Designing a minibinder against Sjogren's syndrome scleroderma autoantigen 1

The target is Sjogren's syndrome scleroderma autoantigen 1 from Nitrososphaerota.

Target sequence, possibly a single domain: MSKELTEKAIKMLLSGATLVSEPCPYCQGVRVIKDGFALCVNCGKQPEEKPTQTKSIEKEPVKPLKILEKKLEDLSKQLEKEVNPKKQQELIESINSLIGVISKLK

Starting binder sequence: SMMREIERRAEEVKHLPPHEMVRNTGEMLKMIARFALDVVKNASPHERRRMIRRMMRVLNELARMARSMSGEMARKNLMFVMILQYVLRDNQ

The two are predicted to dock like this:
Amino acid sequence: MSKELTEKAIKMLLSGATLVSEPCPYCQGVRVIKDGFALCVNCGKQPEEKPTQTKSIEKEPVKPLKILEKKLEDLSKQLEKEVNPKKQQELIESINSLIGVISKLK
Amino acid sequence: SMMREIERRAEEVKHLPPHEMVRNTGEMLKMIARFALDVVKNASPHERRRMIRRMMRVLNELARMARSMSGEMARKNLMFVMILQYVLRDNQ
């Protein structure tokens, strides 16, 4: 991730950007949004959610916990299918790390 | 240094009443984000990794405190922490 993207993301966060519930359609990364302008903090793309089409009405009280729980489910499914012991261990480590983050959010 | 001040304030916030804890956590998150911006812009790669690792430890503590609280401000604090940790994850 570039230095410029990191700076841009932090500036958006300081200006009051919030979490977008849907992941980036290009890289599945986390997105933030402020005043109708979305930014993927992973790849830097700005897939427009047209203001009139985003019904972030009531609006999207973005649920970071839900996003992380979905990621945990996805990793768990990958682990069930993985047969390579080294890759299994990497998945287990990722899952444990994510469980720790989720637990801190609860 | 700014990093030591951040770490010191994190210890002080743990002992505040809940409504002060929520407010002070929000202020600290902004202070950390501003410091992270400076570190990303100006620090050498080695110093950046070192500072960001220390910031991540403080962010973990602030997330735990915000998670123990209820209300809209606590949820905003959690969202802020999560986004900031995600943004900084590649700079460790």
């Amino acid at each position: 991730m570039s230095k410029e993207l990191t700076e841009k993301a932090i500036k958006m966060l300081l200006s009051g950007a919030t979490l977008v519930s849907e992941p980036c359609p290009y890289c599945q990364g986390v997105r933030v949004i402020k005043d109708g302008f979305a930014l993927c903090v992973n790849c830097g793309k700005q897939p427009e959610e047209k203001p009139t089409q985003t019904k972030s009405i009531e609006k999207e009280p973005v649920k970071p916990l839900k996003i992380l729980e979905k990621k945990l489910e996805d990793l768990s499914k990958q682990l069930e299918k993985e047969v390579n012991p080294k890759k299994q261990q990497e998945l287990i480590e990722s899952i444990n790390s994510l469980i720790g983050v989720i637990s801190k959010l609860k | 240094s700014m990093m030591r001040e951040i770490e010191r304030r994190a210890e002080e916030v743990k002992h505040l009443p809940p409504h002060e804890m929520v407010r002070n956590t929000g202020e600290m998150l902004k202070m950390i984000a501003r410091f992270a911006l400076d570190v990303v812009k100006n620090a050498s790669p080695h110093e950046r990794r070192r500072m960001i690792r220390r910031m991540m430890r403080v962010l973990n503590e602030l997330a735990r405190m915000a998670r123990s609280m209820s209300g809209e401000m606590a949820r905003k604090n959690l969202m802020f922490v999560m986004i900031l940790q995600y943004v900084l994850r590649d700079n460790q």

All structures and binding effects here come from computation rather than measurement.

1. If A33Y is tested, it should come out far behind the reference, the best design so far and initially the starting binder. Ala33, in the binder's second helix, rests against target Leu14. With tyrosine there, no reliable binding pose emerges, which suggests that the gap is too narrow for an aromatic ring. The mutation is discarded.

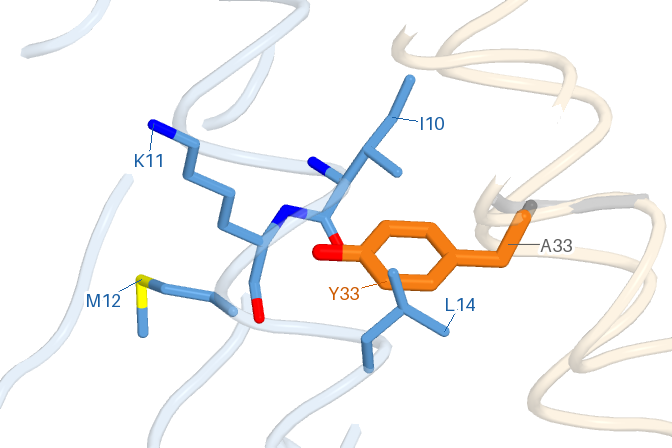
A33Y near target Ile10, Lys11 and Leu14, with the old side chain gray, the new one orange and target residues blue. Each close-up shows one of several predicted models, with close polar atoms joined by dashes; the description keeps to bonds found in a majority of the models.

2. The interaction between the target and the A36V/D90H variant is predicted to suffer. In the binder's second helix, Val36 presses on target Ile10, which alanine only grazes; in the fourth, His90 similarly closes on target Met1. However, the binder shifts, losing contacts with target Lys3, Ala9 and Lys11 while forming others. Filling these gaps may disturb the surrounding fit, and neither mutation is kept.

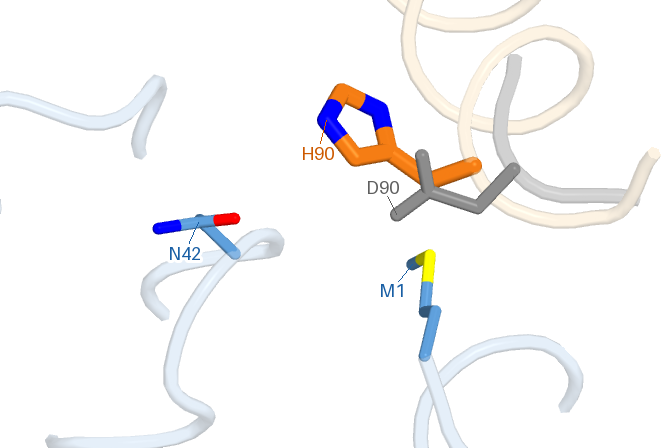
D90H beside target Met1 and Asn42.

3. After R67M and I83V, the binder is expected to show roughly the same affinity as the reference. The pose shifts, and position 67, in the binder's third helix, exchanges target Lys104 for Leu98, a reasonable partner for nonpolar methionine. In the fourth helix, the shorter Val83 keeps target Leu13 but no longer reaches Leu19 or Val32. A gain may be offsetting a loss, and the reference stands.

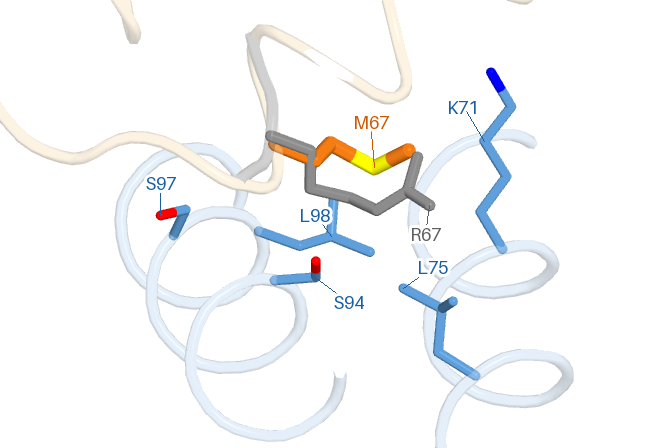
R67M with target Lys71, Leu75 and Leu98.

4. If F80L and R89K are tested together, they should come out far behind the reference. Both lie in the binder's fourth helix, where Phe80 packs against target Leu13 and Arg89 hydrogen-bonds to target Asn42. The variant has no dependable pose. Leucine offers less surface than phenylalanine, and lysine fewer hydrogen-bonding options than arginine, so either could be responsible. Both are dropped.

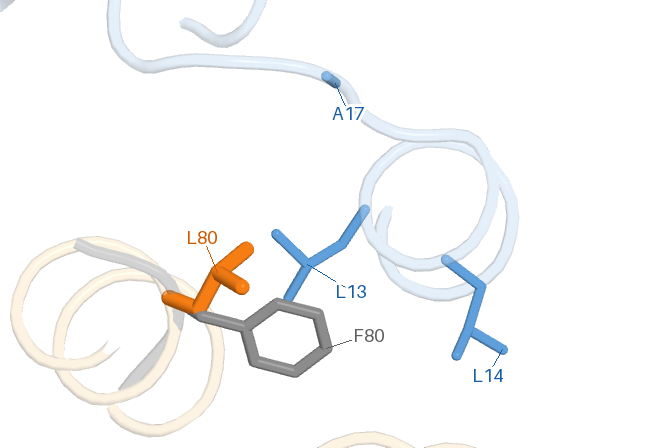
F80L near target Leu13, Leu14 and Ala17.

5. The interaction between the target and the A33S/A36G variant is predicted to suffer greatly. Binder Ser33 still meets target Leu14, and binder Gly36 still grazes target Ile10, but the pose moves and contacts with target Lys3 and Ala9 are lost as others form. Serine brings a hydroxyl to a nonpolar surface, and both replacements favor a helix less than alanine does, which may explain the decline. The reference is retained.

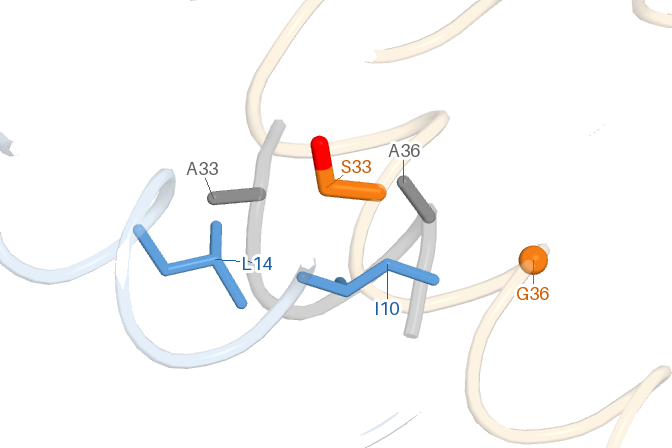
A33S and A36G opposite target Ile10 and Leu14.

6. After L84F, the binder is expected to be about level with the reference in affinity. Leu84, in its fourth helix, touches target Leu13; phenylalanine keeps that contact and adds Ile10 as the pose adjusts. The site apparently accepts a larger hydrophobic group without rewarding it, so leucine stays.

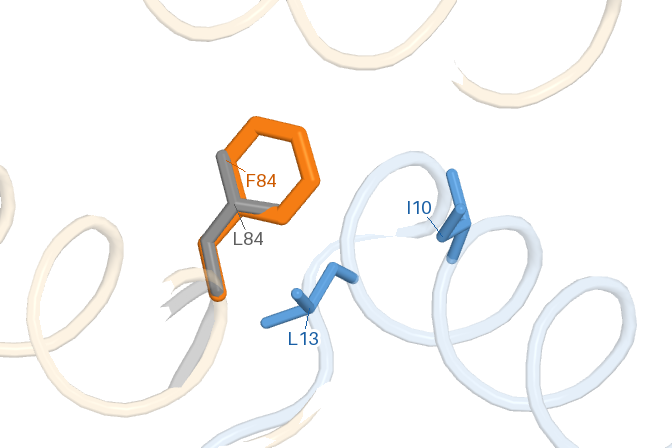
L84F with target Ile10 and Leu13.

7. If R34V and R89H are tested together, they should fall far behind the reference. Val34, in the binder's second helix, preserves arginine's contact with target Leu14. Binder His89 gives up the hydrogen bond to target Asn42 and lies against Lys71 and Leu75. Binder Arg53 also comes near target Lys87, a like charge. The lost bond, repulsion or valine's poor helix propensity could each contribute, and the pair is rejected.

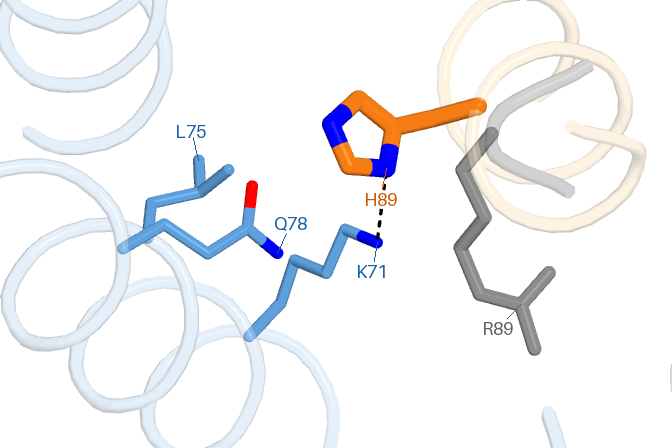
R89H near target Lys71, Leu75 and Gln78.

8. The interaction between the target and the L37Q variant is predicted to weaken. Leu37, in the binder's second helix, spans target Glu7, Ile10 and Lys11. Glutamine keeps Ile10 and hydrogen-bonds to the Glu7 backbone, but loses Lys11. Even charged residues have nonpolar stems, and covering them with leucine seems worth more than the new bond. Leucine is kept.

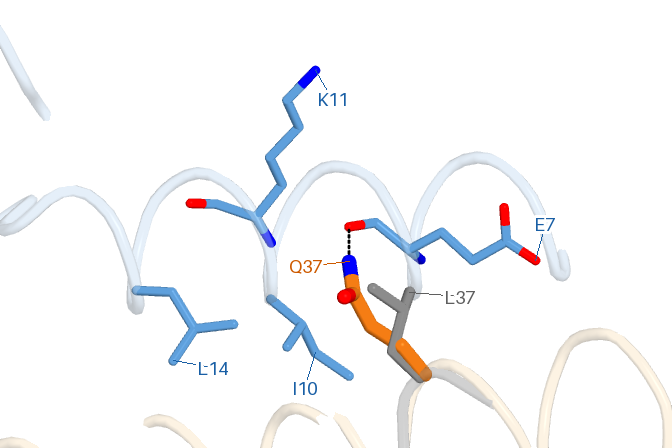
L37Q among target Glu7, Ile10, Lys11 and Leu14.

9. After L88Y, the binder is expected to show a large loss in affinity relative to the reference. Leu88, in its fourth helix, only brushes target Thr6 and Ile10, yet tyrosine leaves no credible pose. A light contact need not mean spare room, and the ring may crowd the interface or the binder's own core. The mutation is set aside.

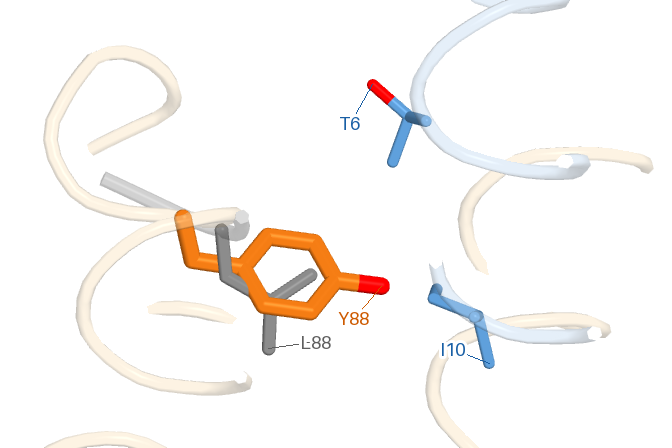
L88Y near target Thr6 and Ile10.

10. If L78Y is tested, it should come out ahead of the reference. Leu78, in the binder's fourth helix, has no consistent target partner. Tyrosine packs against target Ile95 and Ile99 and hydrogen-bonds to Ser76, apparently using both its ring and its hydroxyl. As the pose shifts, binder Arg67, Arg75 and Met82 gain contacts with target Leu72, Ile99 and Leu79, respectively. This variant becomes the reference.

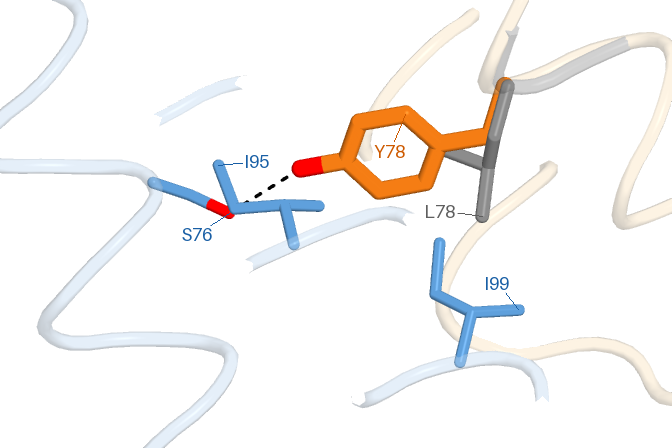
L78Y with target Ser76, Ile95 and Ile99.

11. The interaction between the target and the A36K/Q92K variant is predicted to suffer badly relative to the new reference. Binder Ala36 sits just within reach of target Ile10, while Gln92, at the binder's tail, makes no lasting contact. No trustworthy pose remains. A long, charged side chain beside Ile10 is the likelier cause, although the pair does not isolate it. Neither mutation is adopted.

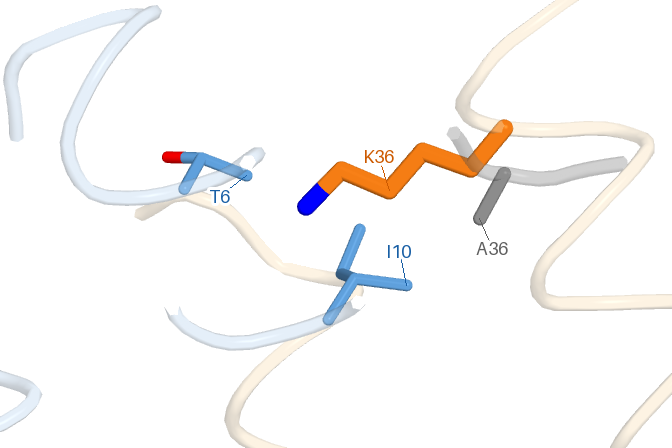
A36K near target Thr6 and Ile10.

12. After F80Y and R89Q, the binder is expected to lose much of the reference's affinity. Binder Tyr80 still contacts target Leu13, but carries a hydroxyl toward a hydrophobic patch. In the reference, binder Arg89 now hydrogen-bonds to the backbone of target Glu82 and touches Gln88; glutamine holds neither. The pose shifts, and the binder's arginine contacts with target Leu72 and Ile99 disappear. Either mutation may be the cause, and both are discarded.

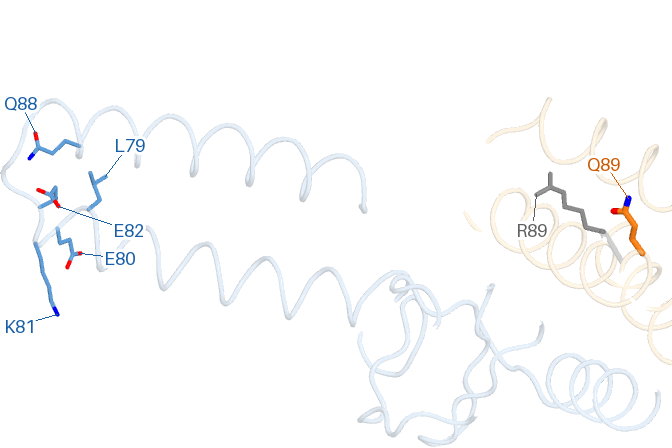
R89Q near target Glu80, Glu82 and Gln88.

13. If A36G is tested alone, it should come out far behind the reference. Glycine removes the binder's faint contact here with target Ile10. In the shifted pose, binder Lys41 gains a salt bridge to target Glu7 but loses its backbone hydrogen bond to Lys3, and binder Leu37 leaves target Lys11. Alanine probably matters by steadying the helix and setting its spacing, so it stays. Glycine alone could also account for round 5.

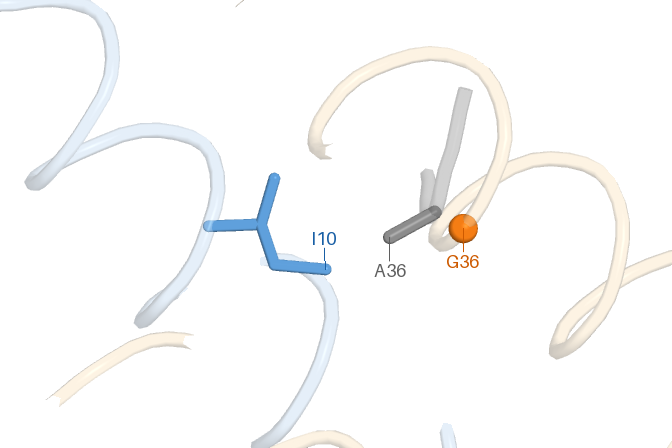
A36G opposite target Ile10.

14. The interaction between the target and the R34V/V40K variant is predicted to deteriorate sharply. In the binder's second helix, Arg34 lies on target Leu14 and Val40 on target Thr6. The variant yields no convincing pose. Lys40 would put a long, positive side chain near target Lys3, but R34V also features in the decline of round 7, so the cause is unresolved. The reference is unchanged.

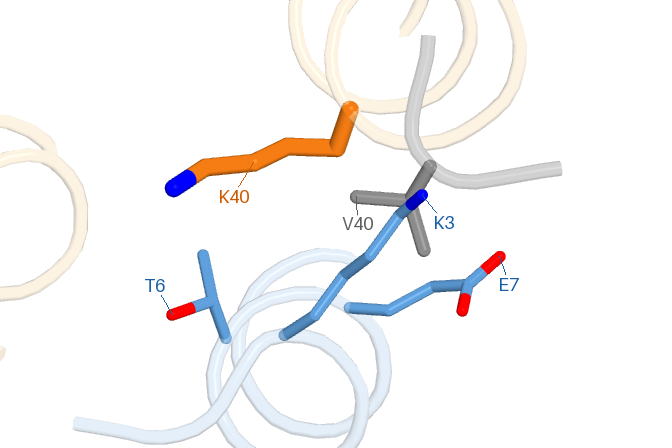
V40K near target Lys3, Thr6 and Glu7.

15. After L37N, the binder is expected to show a large loss in affinity relative to the reference. Binder Asn37 touches target Glu7 and Ile10 but, like glutamine in round 8, misses Lys11. The pose moves, and binder Arg67 and Arg75 leave target Leu72 and Ile99. A new salt bridge from binder Lys41 to target Glu7 evidently does not compensate. Both amides point to a need for nonpolar bulk, and leucine remains.

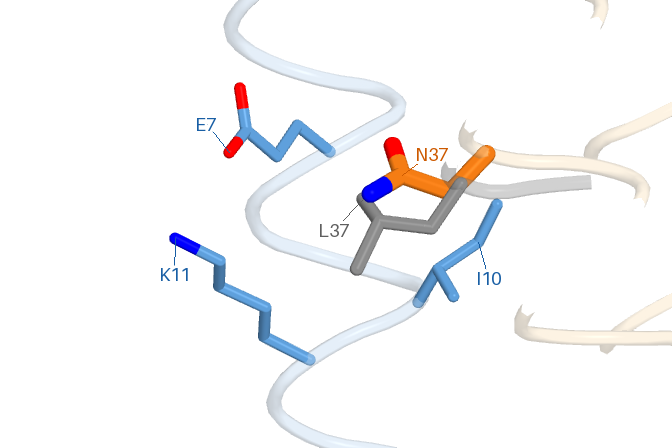
L37N among target Glu7, Ile10 and Lys11.

16. If R75Y and F80M are tested together, they should finish far behind the reference. Arg75, in the binder's fourth helix, hydrogen-bonds to target Asn96 and lies against Ile99; tyrosine instead meets Pro64, Ile67 and Leu68. Binder Met80 scarcely reaches target Leu13, and the shifted pose breaks the bond from binder Tyr78 to target Ser76. The new packing seems a poor exchange for these anchors, and neither mutation is kept.

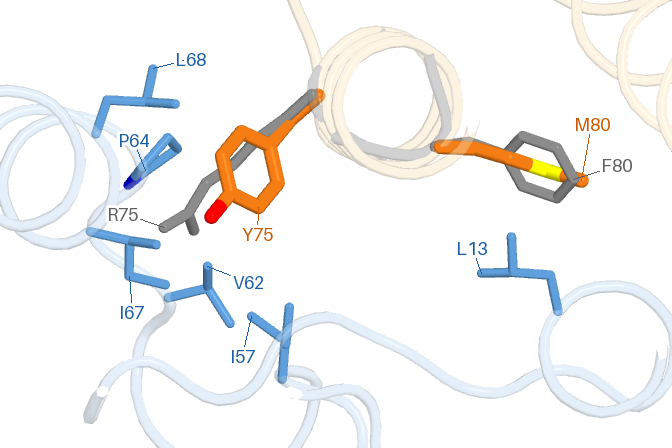
R75Y and F80M with target Leu13, Pro64, Ile67 and Leu68.

17. The interaction between the target and the Y86M/D90Q variant is predicted to benefit greatly. In the binder's fourth helix, Tyr86 hydrogen-bonds to the backbones of target Val30 and Pro85 and touches several neighbors. Methionine keeps only the packing on Val30, Gln88 and Ile92. Binder Gln90 settles against target Met1, which aspartate only skims, and hydrogen-bonds to target Gln88. Binder Arg67 also gains a backbone hydrogen bond with target Lys106. Flexible methionine and longer, uncharged glutamine may fit this junction better, though their contributions cannot be separated. Both are carried forward.

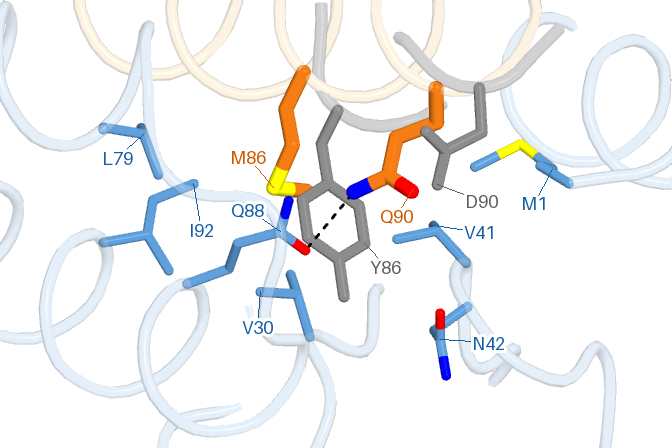
Y86M and D90Q with target Met1, Val30, Gln88 and Ile92.

The best design combines L78Y, Y86M and D90Q. It is predicted to bind far better than the starting binder, with a confidently modelled interface.

Final binder sequence: SMMREIERRAEEVKHLPPHEMVRNTGEMLKMIARFALDVVKNASPHERRRMIRRMMRVLNELARMARSMSGEMARKNYMFVMILQMVLRQNQ

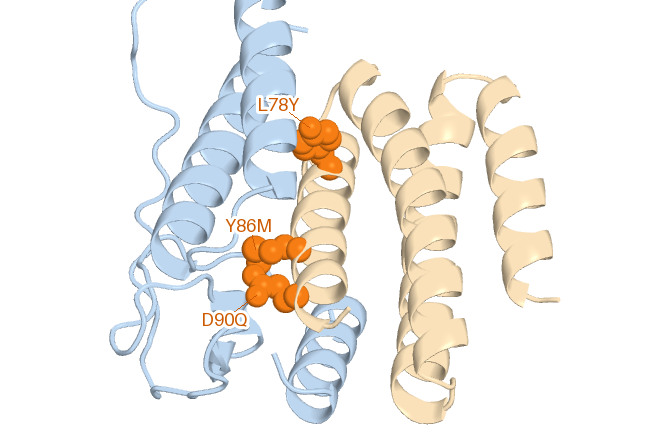
The final complex, with the target pale blue, the binder pale orange and side chains that differ from the start as orange spheres.

The predictions favor a binder that holds two target surfaces at once. On the first, running from target Thr6 to Leu14, they favor close nonpolar packing: alanine at binder positions 33 and 36, leucine at 37, and leucine or phenylalanine at 84. Binder Phe80 and Val40 also appear worth preserving, although they are only ever changed alongside other mutations.

On the second surface, formed by the target's later helices, the predictions favor side chains that both pack and hydrogen-bond. Binder Tyr78 does so with target Ile95, Ile99 and Ser76, and binder Arg75 with target Ile99 and Asn96. Binder Met86 and Gln90, favored as a pair, link the two regions. Every variant replacing binder Arg89 is predicted to bind much worse, though each carries a second mutation.

The models argue against tyrosine at binder positions 33 and 88, glycine at 36 and polar amides at 37. They also caution against adding contacts for their own sake, since a new one can come at the expense of the surrounding fit.